Interviewer: The target is a DUF4406 domain-containing protein from Treponema pectinovorum, with this sequence: MKIYIAGKISGNPCYKDDFNLAEKELTALGHSVMNPAWLKDGREFSWKDYMTASRGMQEVCDAVFFIEGWQTSKGAQKEFVFAVESEQKIFFNIHEVPQCTPNEKTAG

The starting design is an 83-residue minibinder: SAAAEERERRLEAMQRVFAEFLPVLRDRLAERGRAAEHDGELVVEMYRRFREIVAPARDPEGIERSGRRNFDRMLELAREYLQ

The two are predicted to dock like this:
Amino acid sequence: MKIYIAGKISGNPCYKDDFNLAEKELTALGHSVMNPAWLKDGREFSWKDYMTASRGMQEVCDAVFFIEGWQTSKGAQKEFVFAVESEQKIFFNIHEVPQCTPNEKTAG
Amino acid sequence: SAAAEERERRLEAMQRVFAEFLPVLRDRLAERGRAAEHDGELVVEMYRRFREIVAPARDPEGIERSGRRNFDRMLELAREYLQ
Repeated sequence: MKIYIAGKISGNPCYKDDFNLAEKELTALGHSVMNPAWLKDGREFSWKDYMTASRGMQEVCDAVFFIEGWQTSKGAQKEFVFAVESEQKIFFNIHEVPQCTPNEKTAG
Repeated sequence: SAAAEERERRLEAMQRVFAEFLPVLRDRLAERGRAAEHDGELVVEMYRRFREIVAPARDPEGIERSGRRNFDRMLELAREYLQ
């Protein structure tokens, strides 16, 4: 699957570590990831600019993985509503995420 | 536009009240030892049910009142879903 990572960024000084760990775990299951933590920190970019860029990352995905603590984030709340309204799959724990089958040639 | 701003205010009210419900749901499910295996699907189902419950409300304040008044109903629906 193509999986977007969502979670609390504002007020979380370790957010890049949390997002990058989630990416590592999802990639280990064979999924492709869109990680908003890839976006460079830039003083010229506003919160709205990051929300706009990250919406494009989310829209191309099949699913969203929500990092624990997302419930208190206005940005992640918006991403949750978008995911439900767009019928994206939603995961809250890595144990909910199925393993992606890397070689499907024998199955057809 | 005024219509677009009203739609956004309604959406923000829905998000805010549902975010208030999530810890209530989690605490209730933890008491029963059932939350971990179905959190994702349950939360999505509860949001869809919440959306139906507040749909008659005409304004953001109405969404907040209707949402908060129906937390017990939402918890009952969660129990039924998990049976």

Where on the target does it sit?

Designer: Two of its helices lie against a largely helical surface, where the target's hydrophobic W70, F80, V81, V84 and I90 are bordered by polar and charged residues. Every structure and outcome here is a computed prediction, with no binding measurements behind it.

Interviewer: The first variant changes the binder's A to S at position 19 and R to A at position 26, both in helix 1. A19 grazes the target's Q77, and R26 forms a salt bridge with its E68. Does the pair push affinity up or down?

Designer: Neither direction, by the prediction. S19 still grazes Q77, A26 has no lasting contact, and the binder's Y47 picks up the target's E85. The bridge looks dispensable in this setting. The starting design remains the template, the best design so far, on which each variant is built.

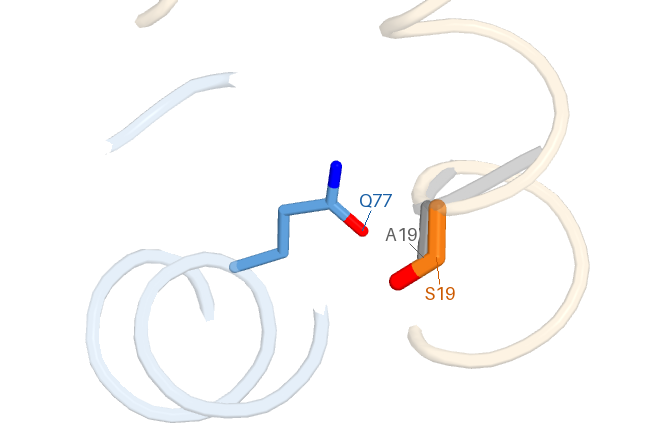
A to S at binder position 19 is shown near the target's Q77, with the old side chain gray, the new one orange and the target residue blue. Throughout, dashed lines are the polar contacts of just the one model drawn; the text goes by what most predictions agree on, which may be fewer bonds.

Interviewer: Would R to K at position 26, changing that same partner of E68, help or hurt the interaction?

Designer: Neither, really, as modelled. Lysine keeps the positive charge but only brushes E68, again suggesting that this bridge contributes little. The template keeps arginine.

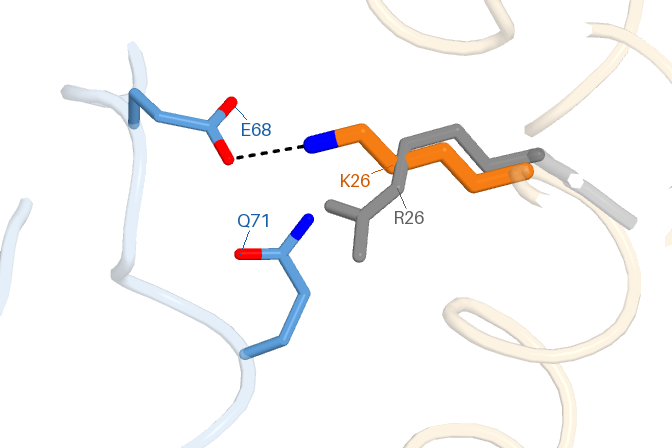
R to K at binder position 26 is shown with the target's E68 and Q71.

Interviewer: In helix 2, the binder's R51 forms a salt bridge with the target's E85. Assume R to A at position 51 is introduced. Is binding predicted to drop?

Designer: Yes, it's predicted to drop, so R51 stays. The variant has no reliable placement on the target. Losing the charge pair may be responsible, but there are no new contacts to check that against.

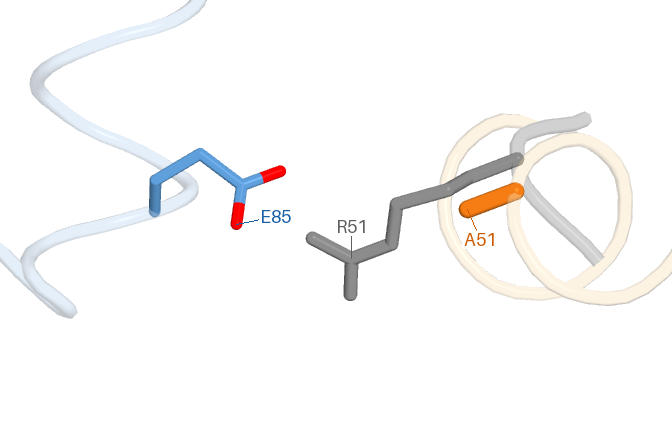
R to A at binder position 51 is overlaid on the template's pose beside the target's E85.

Interviewer: The binder's Q15, in helix 1, rests against the target's Q77, K78 and V81. Should Q to S at position 15 be considered a gain-of-binding variant?

Designer: No, predicted binding is about neutral, and the template is unchanged. The shorter serine reaches only Q77, so the other contacts may matter less than their presence suggests.

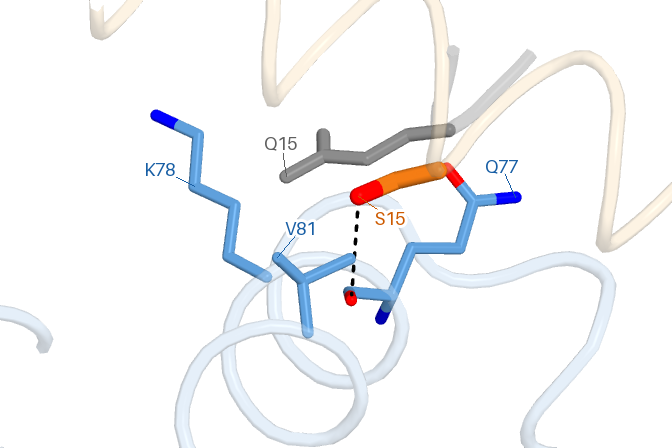
Q to S at binder position 15 appears with the target's Q77, K78 and V81.

Interviewer: Take P to I at position 23, in helix 1, with H to Y at position 38, in a loop. Neither old residue has a steady hold on the target. I'd welcome your opinion on whether affinity goes up or down.

Designer: Up, in the prediction, and both edits enter the template. I23 lies against the target's Q71, while Y38 hydrogen-bonds to Q71 and leans on its F92. The binder's A19 also meets Q71, and its E12 pairs with the target's K78, although R51 loses its bridge. Removing proline may regularize the helix, and tyrosine offers both an aromatic ring and a far-reaching hydroxyl, but the credit can't be divided.

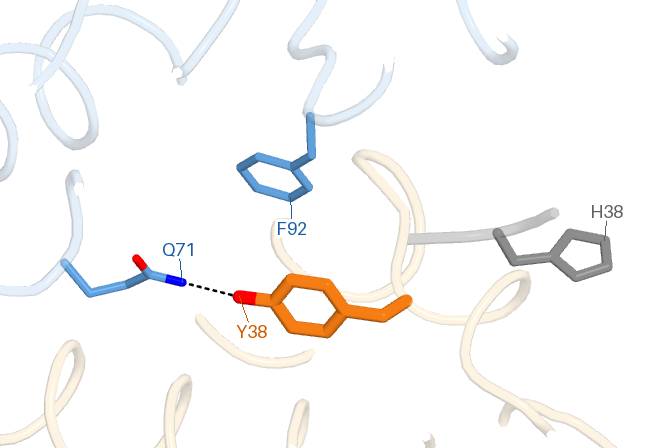
H to Y at binder position 38 is shown with the target's Q71 and F92.

Interviewer: The binder's G40, in helix 2, lightly touches the target's I90, F92 and E96. Would G to I at position 40 help or hurt?

Designer: It's predicted to hurt badly, so glycine stays. No dependable bound arrangement emerges. The helix probably passes too close to the target here to admit a branched side chain.

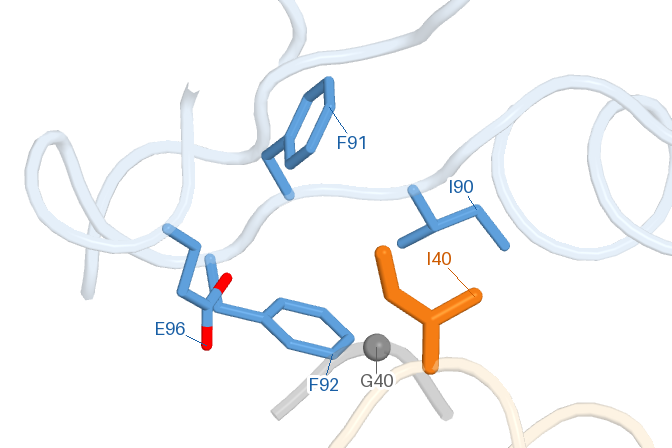
G to I at binder position 40 is shown among the target's I90, F91, F92 and E96.

Interviewer: Further along that helix, V44 sits against the target's V84. Assume V to L at position 44. Is binding predicted to drop?

Designer: Yes, predicted to drop, and the template keeps valine. Leucine still meets V84, and the binder's D39 even gains contact with the target's E96, so the contacts don't explain the loss.

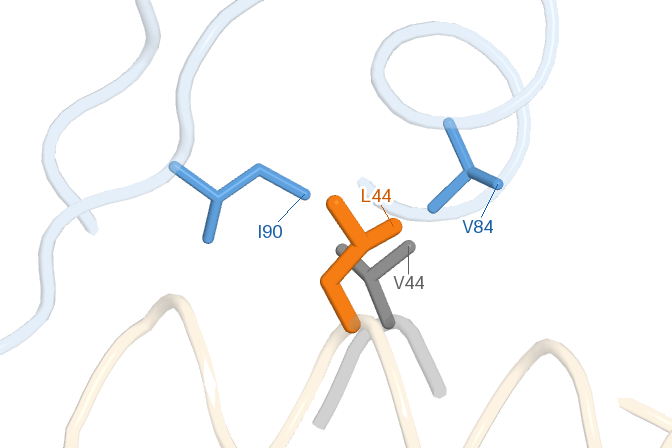
V to L at binder position 44 appears with the target's V84 and I90.

Interviewer: The binder's loop residue D39 skims the target's F92 and E96. Does D to T at position 39 count as a gain-of-binding variant?

Designer: Yes, it gains predicted binding and becomes the template. T39 settles against E96, and the bridge from the binder's R51 to E85 returns. A likely reason is that neutral threonine removes repulsion between two nearby carboxylates.

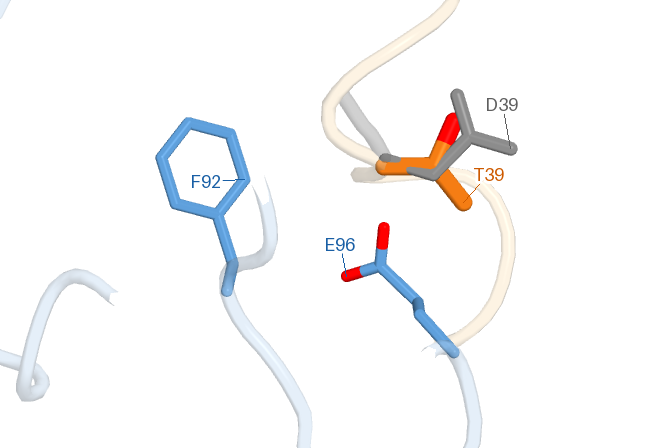
D to T at binder position 39 is shown with the target's F92 and E96.

Interviewer: Back at the valine touching the target's V84, does V to Y at position 44 push affinity up or down?

Designer: Down, as computed, so valine stays. Tyrosine also keeps the V84 contact. Since both larger replacements lose ground, I infer that compact valine fits this space better.

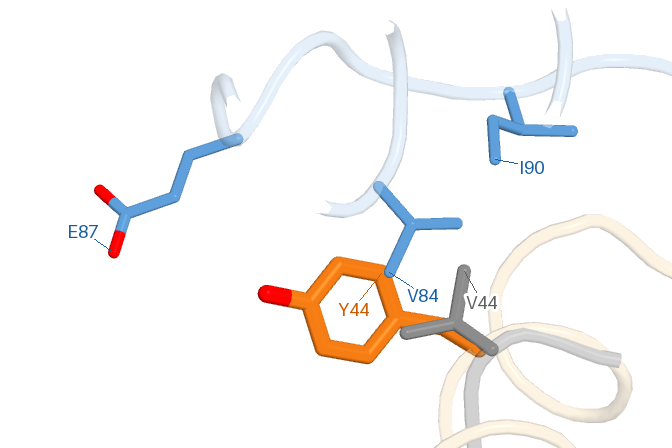
V to Y at binder position 44 appears with the target's V84, E87 and I90.

Interviewer: In helix 1, the binder's L11 just reaches the target's V81. Would L to M at position 11 help or hurt?

Designer: Neither, really, in the prediction. Methionine makes the same glancing contact, probably too peripheral for the exchange to matter. The template keeps leucine.

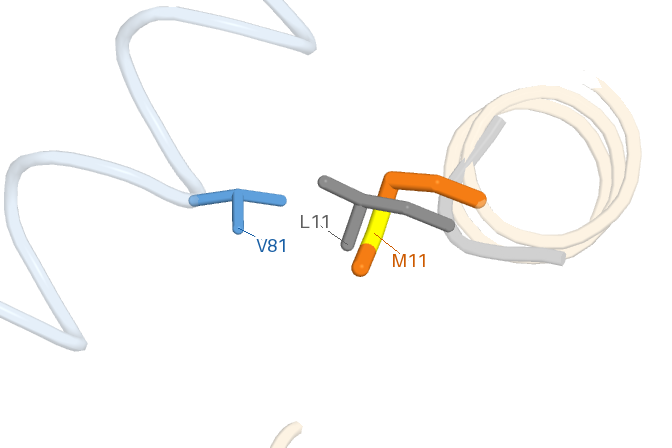
L to M at binder position 11 is shown beside the target's V81.

Interviewer: In the same helix, L22 presses against the target's W70. Assume L to A at position 22. Is binding predicted to drop?

Designer: No, it's predicted to rise, and A22 joins the template. Alanine only brushes the target's W70 and Q71, but the binder's V44 now reaches the target's F80. Trimming one side chain may let the rest of the binder seat better.

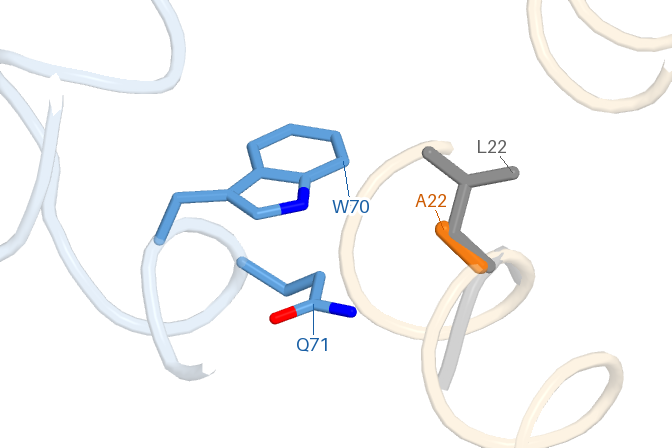
L to A at binder position 22 is shown with the target's W70 and Q71.

Interviewer: One helical turn away, A19 now rests on the target's Q77. Should A to Q at position 19 be considered a gain-of-binding variant?

Designer: No, it's predicted to lose a great deal of binding, and it isn't carried forward. Its placement is too uncertain to read contacts from. Small serine is tolerated in the earlier paired variant, so glutamine may simply be too long.

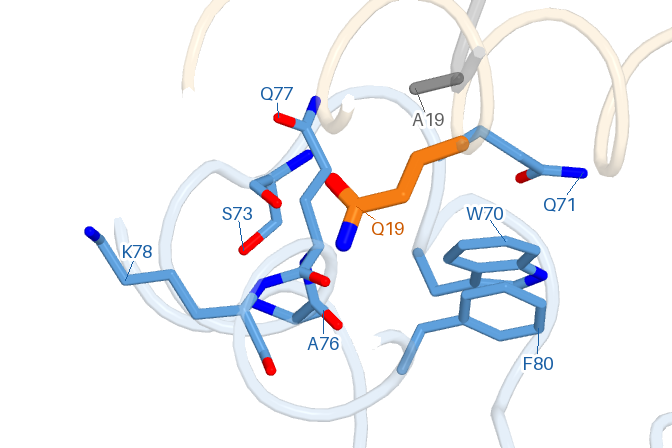
A to Q at binder position 19 is overlaid on the template's pose amid target residues including W70, Q71, A76 and Q77.

Interviewer: Consider Y to H at position 38 with G to Y at position 40. Y38 hydrogen-bonds to the target's Q71, lies against F92 and has a backbone hydrogen bond with N93. G40 has a backbone hydrogen bond with the target's E96. Does affinity go up or down?

Designer: Far down, by the prediction, and the template stands. The variant finds no convincing docked position. Crowding at 40 would agree with the isoleucine result, but losing tyrosine at 38 could contribute too.

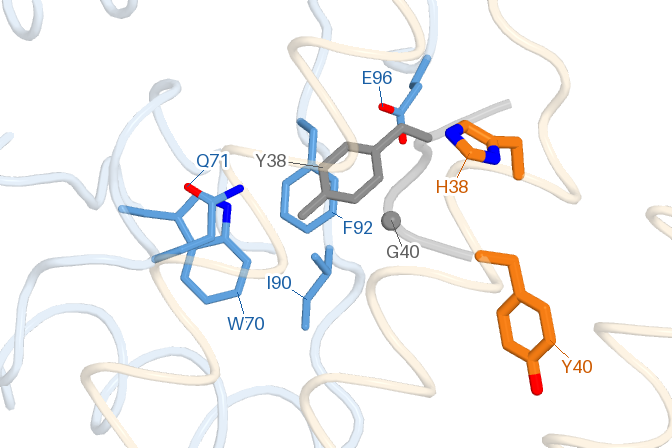
Y to H at binder position 38 and G to Y at position 40 are overlaid on the template's pose with the target's W70, Q71, I90, F92 and E96.

Interviewer: Returning to the alanine against the target's Q77, would A to G at position 19 help or hurt?

Designer: It's predicted to help greatly, making this the template. G19 itself only skims the target's Q71 and Q77. However, the binder's A22 now nestles against the target's W70 and Q71, and its V43 also meets W70. Glycine usually costs helix stability, but here it seems to permit a closer approach, which fits the trouble with glutamine.

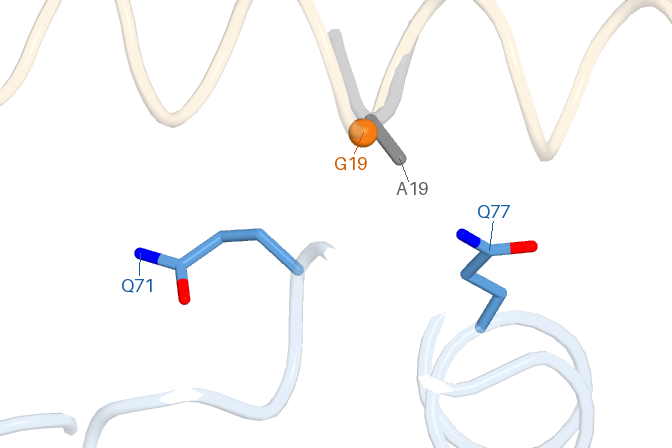
A to G at binder position 19 is shown with the target's Q71 and Q77.

Interviewer: Next door, the binder's F18 lies against the target's F80. Assume F to L at position 18. Is binding predicted to drop?

Designer: Yes, predicted to drop steeply, so F18 stays. Leucine makes no stable contact, the binder shifts, and A22 loses Q71 while V43 loses W70. The aromatic ring apparently holds an orientation that the smaller leucine cannot.

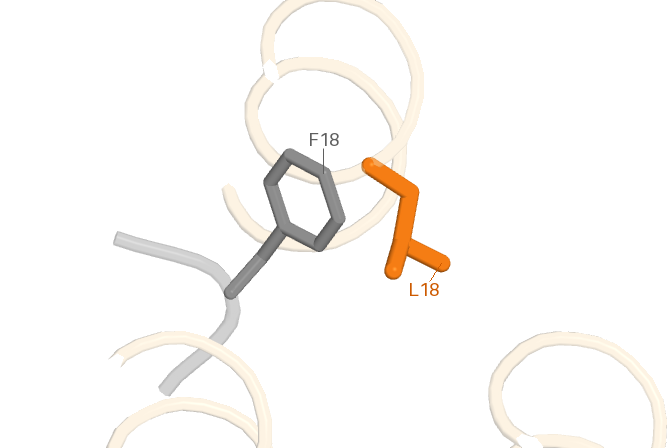
F to L at binder position 18 is shown with the template laid onto the new pose, with no target residue near enough to draw.

Interviewer: The binder's E12, in helix 1, forms salt bridges with the target's K74 and K78. Is E to P at position 12 a gain-of-binding variant?

Designer: No, predicted binding falls sharply, and the template keeps E12. Proline has no sustained contact, and the binder sits differently. The edit removes a complementary charge and may also distort the helix; either could be responsible.

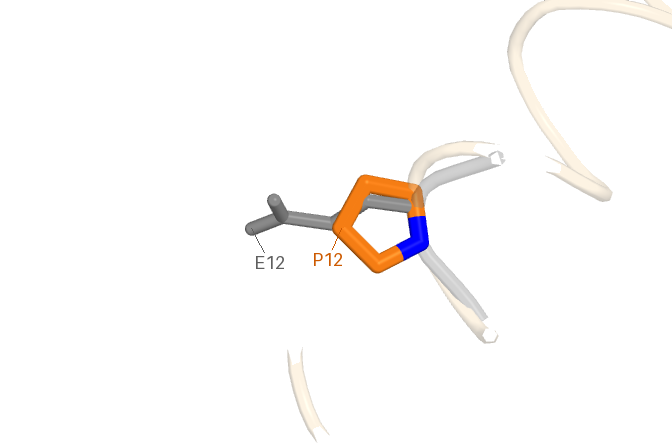
E to P at binder position 12 is shown with the template laid onto the new pose, with no target residue within drawing range.

Interviewer: Which design comes out best overall?

Designer: The one with A to G at position 19, L to A at 22, P to I at 23, H to Y at 38 and D to T at 39. It is predicted to bind far better than the start, with a confidently modelled interface. Its sequence is: SAAAEERERRLEAMQRVFGEFAIVLRDRLAERGRAAEYTGELVVEMYRRFREIVAPARDPEGIERSGRRNFDRMLELAREYLQ

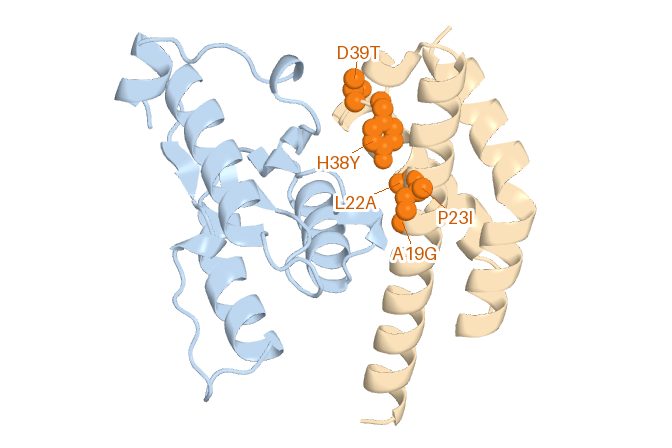
The whole final complex shows the target in pale blue, the binder in pale orange and the side chains that differ from the start as orange spheres.

Interviewer: What does this target want from a binder?

Designer: The predictions favor a hydrophobic center around the target's F80, supplied by the binder's aromatic F18 and Y47 and compact V43 and V44, though positions 43 and 47 are judged on contacts alone. Facing the target's W70, Q71 and Q77, they favor very small residues: glycine at binder position 19 and alanine at 22. The binder's I23 and Y38 are favored as a pair around Q71, and its neutral T39 and unobstructive G40 suit the target's E96.

Charge appears to matter unevenly. The binder's acidic E8 and E12 complement the target's lysines, and R51 seems worth keeping even though its bridge comes and goes, whereas R26 tolerates the changes tried, as do L11 and Q15. The predictions argue against added bulk at 19, 40 or 44, losing the ring at 18, and proline at 12.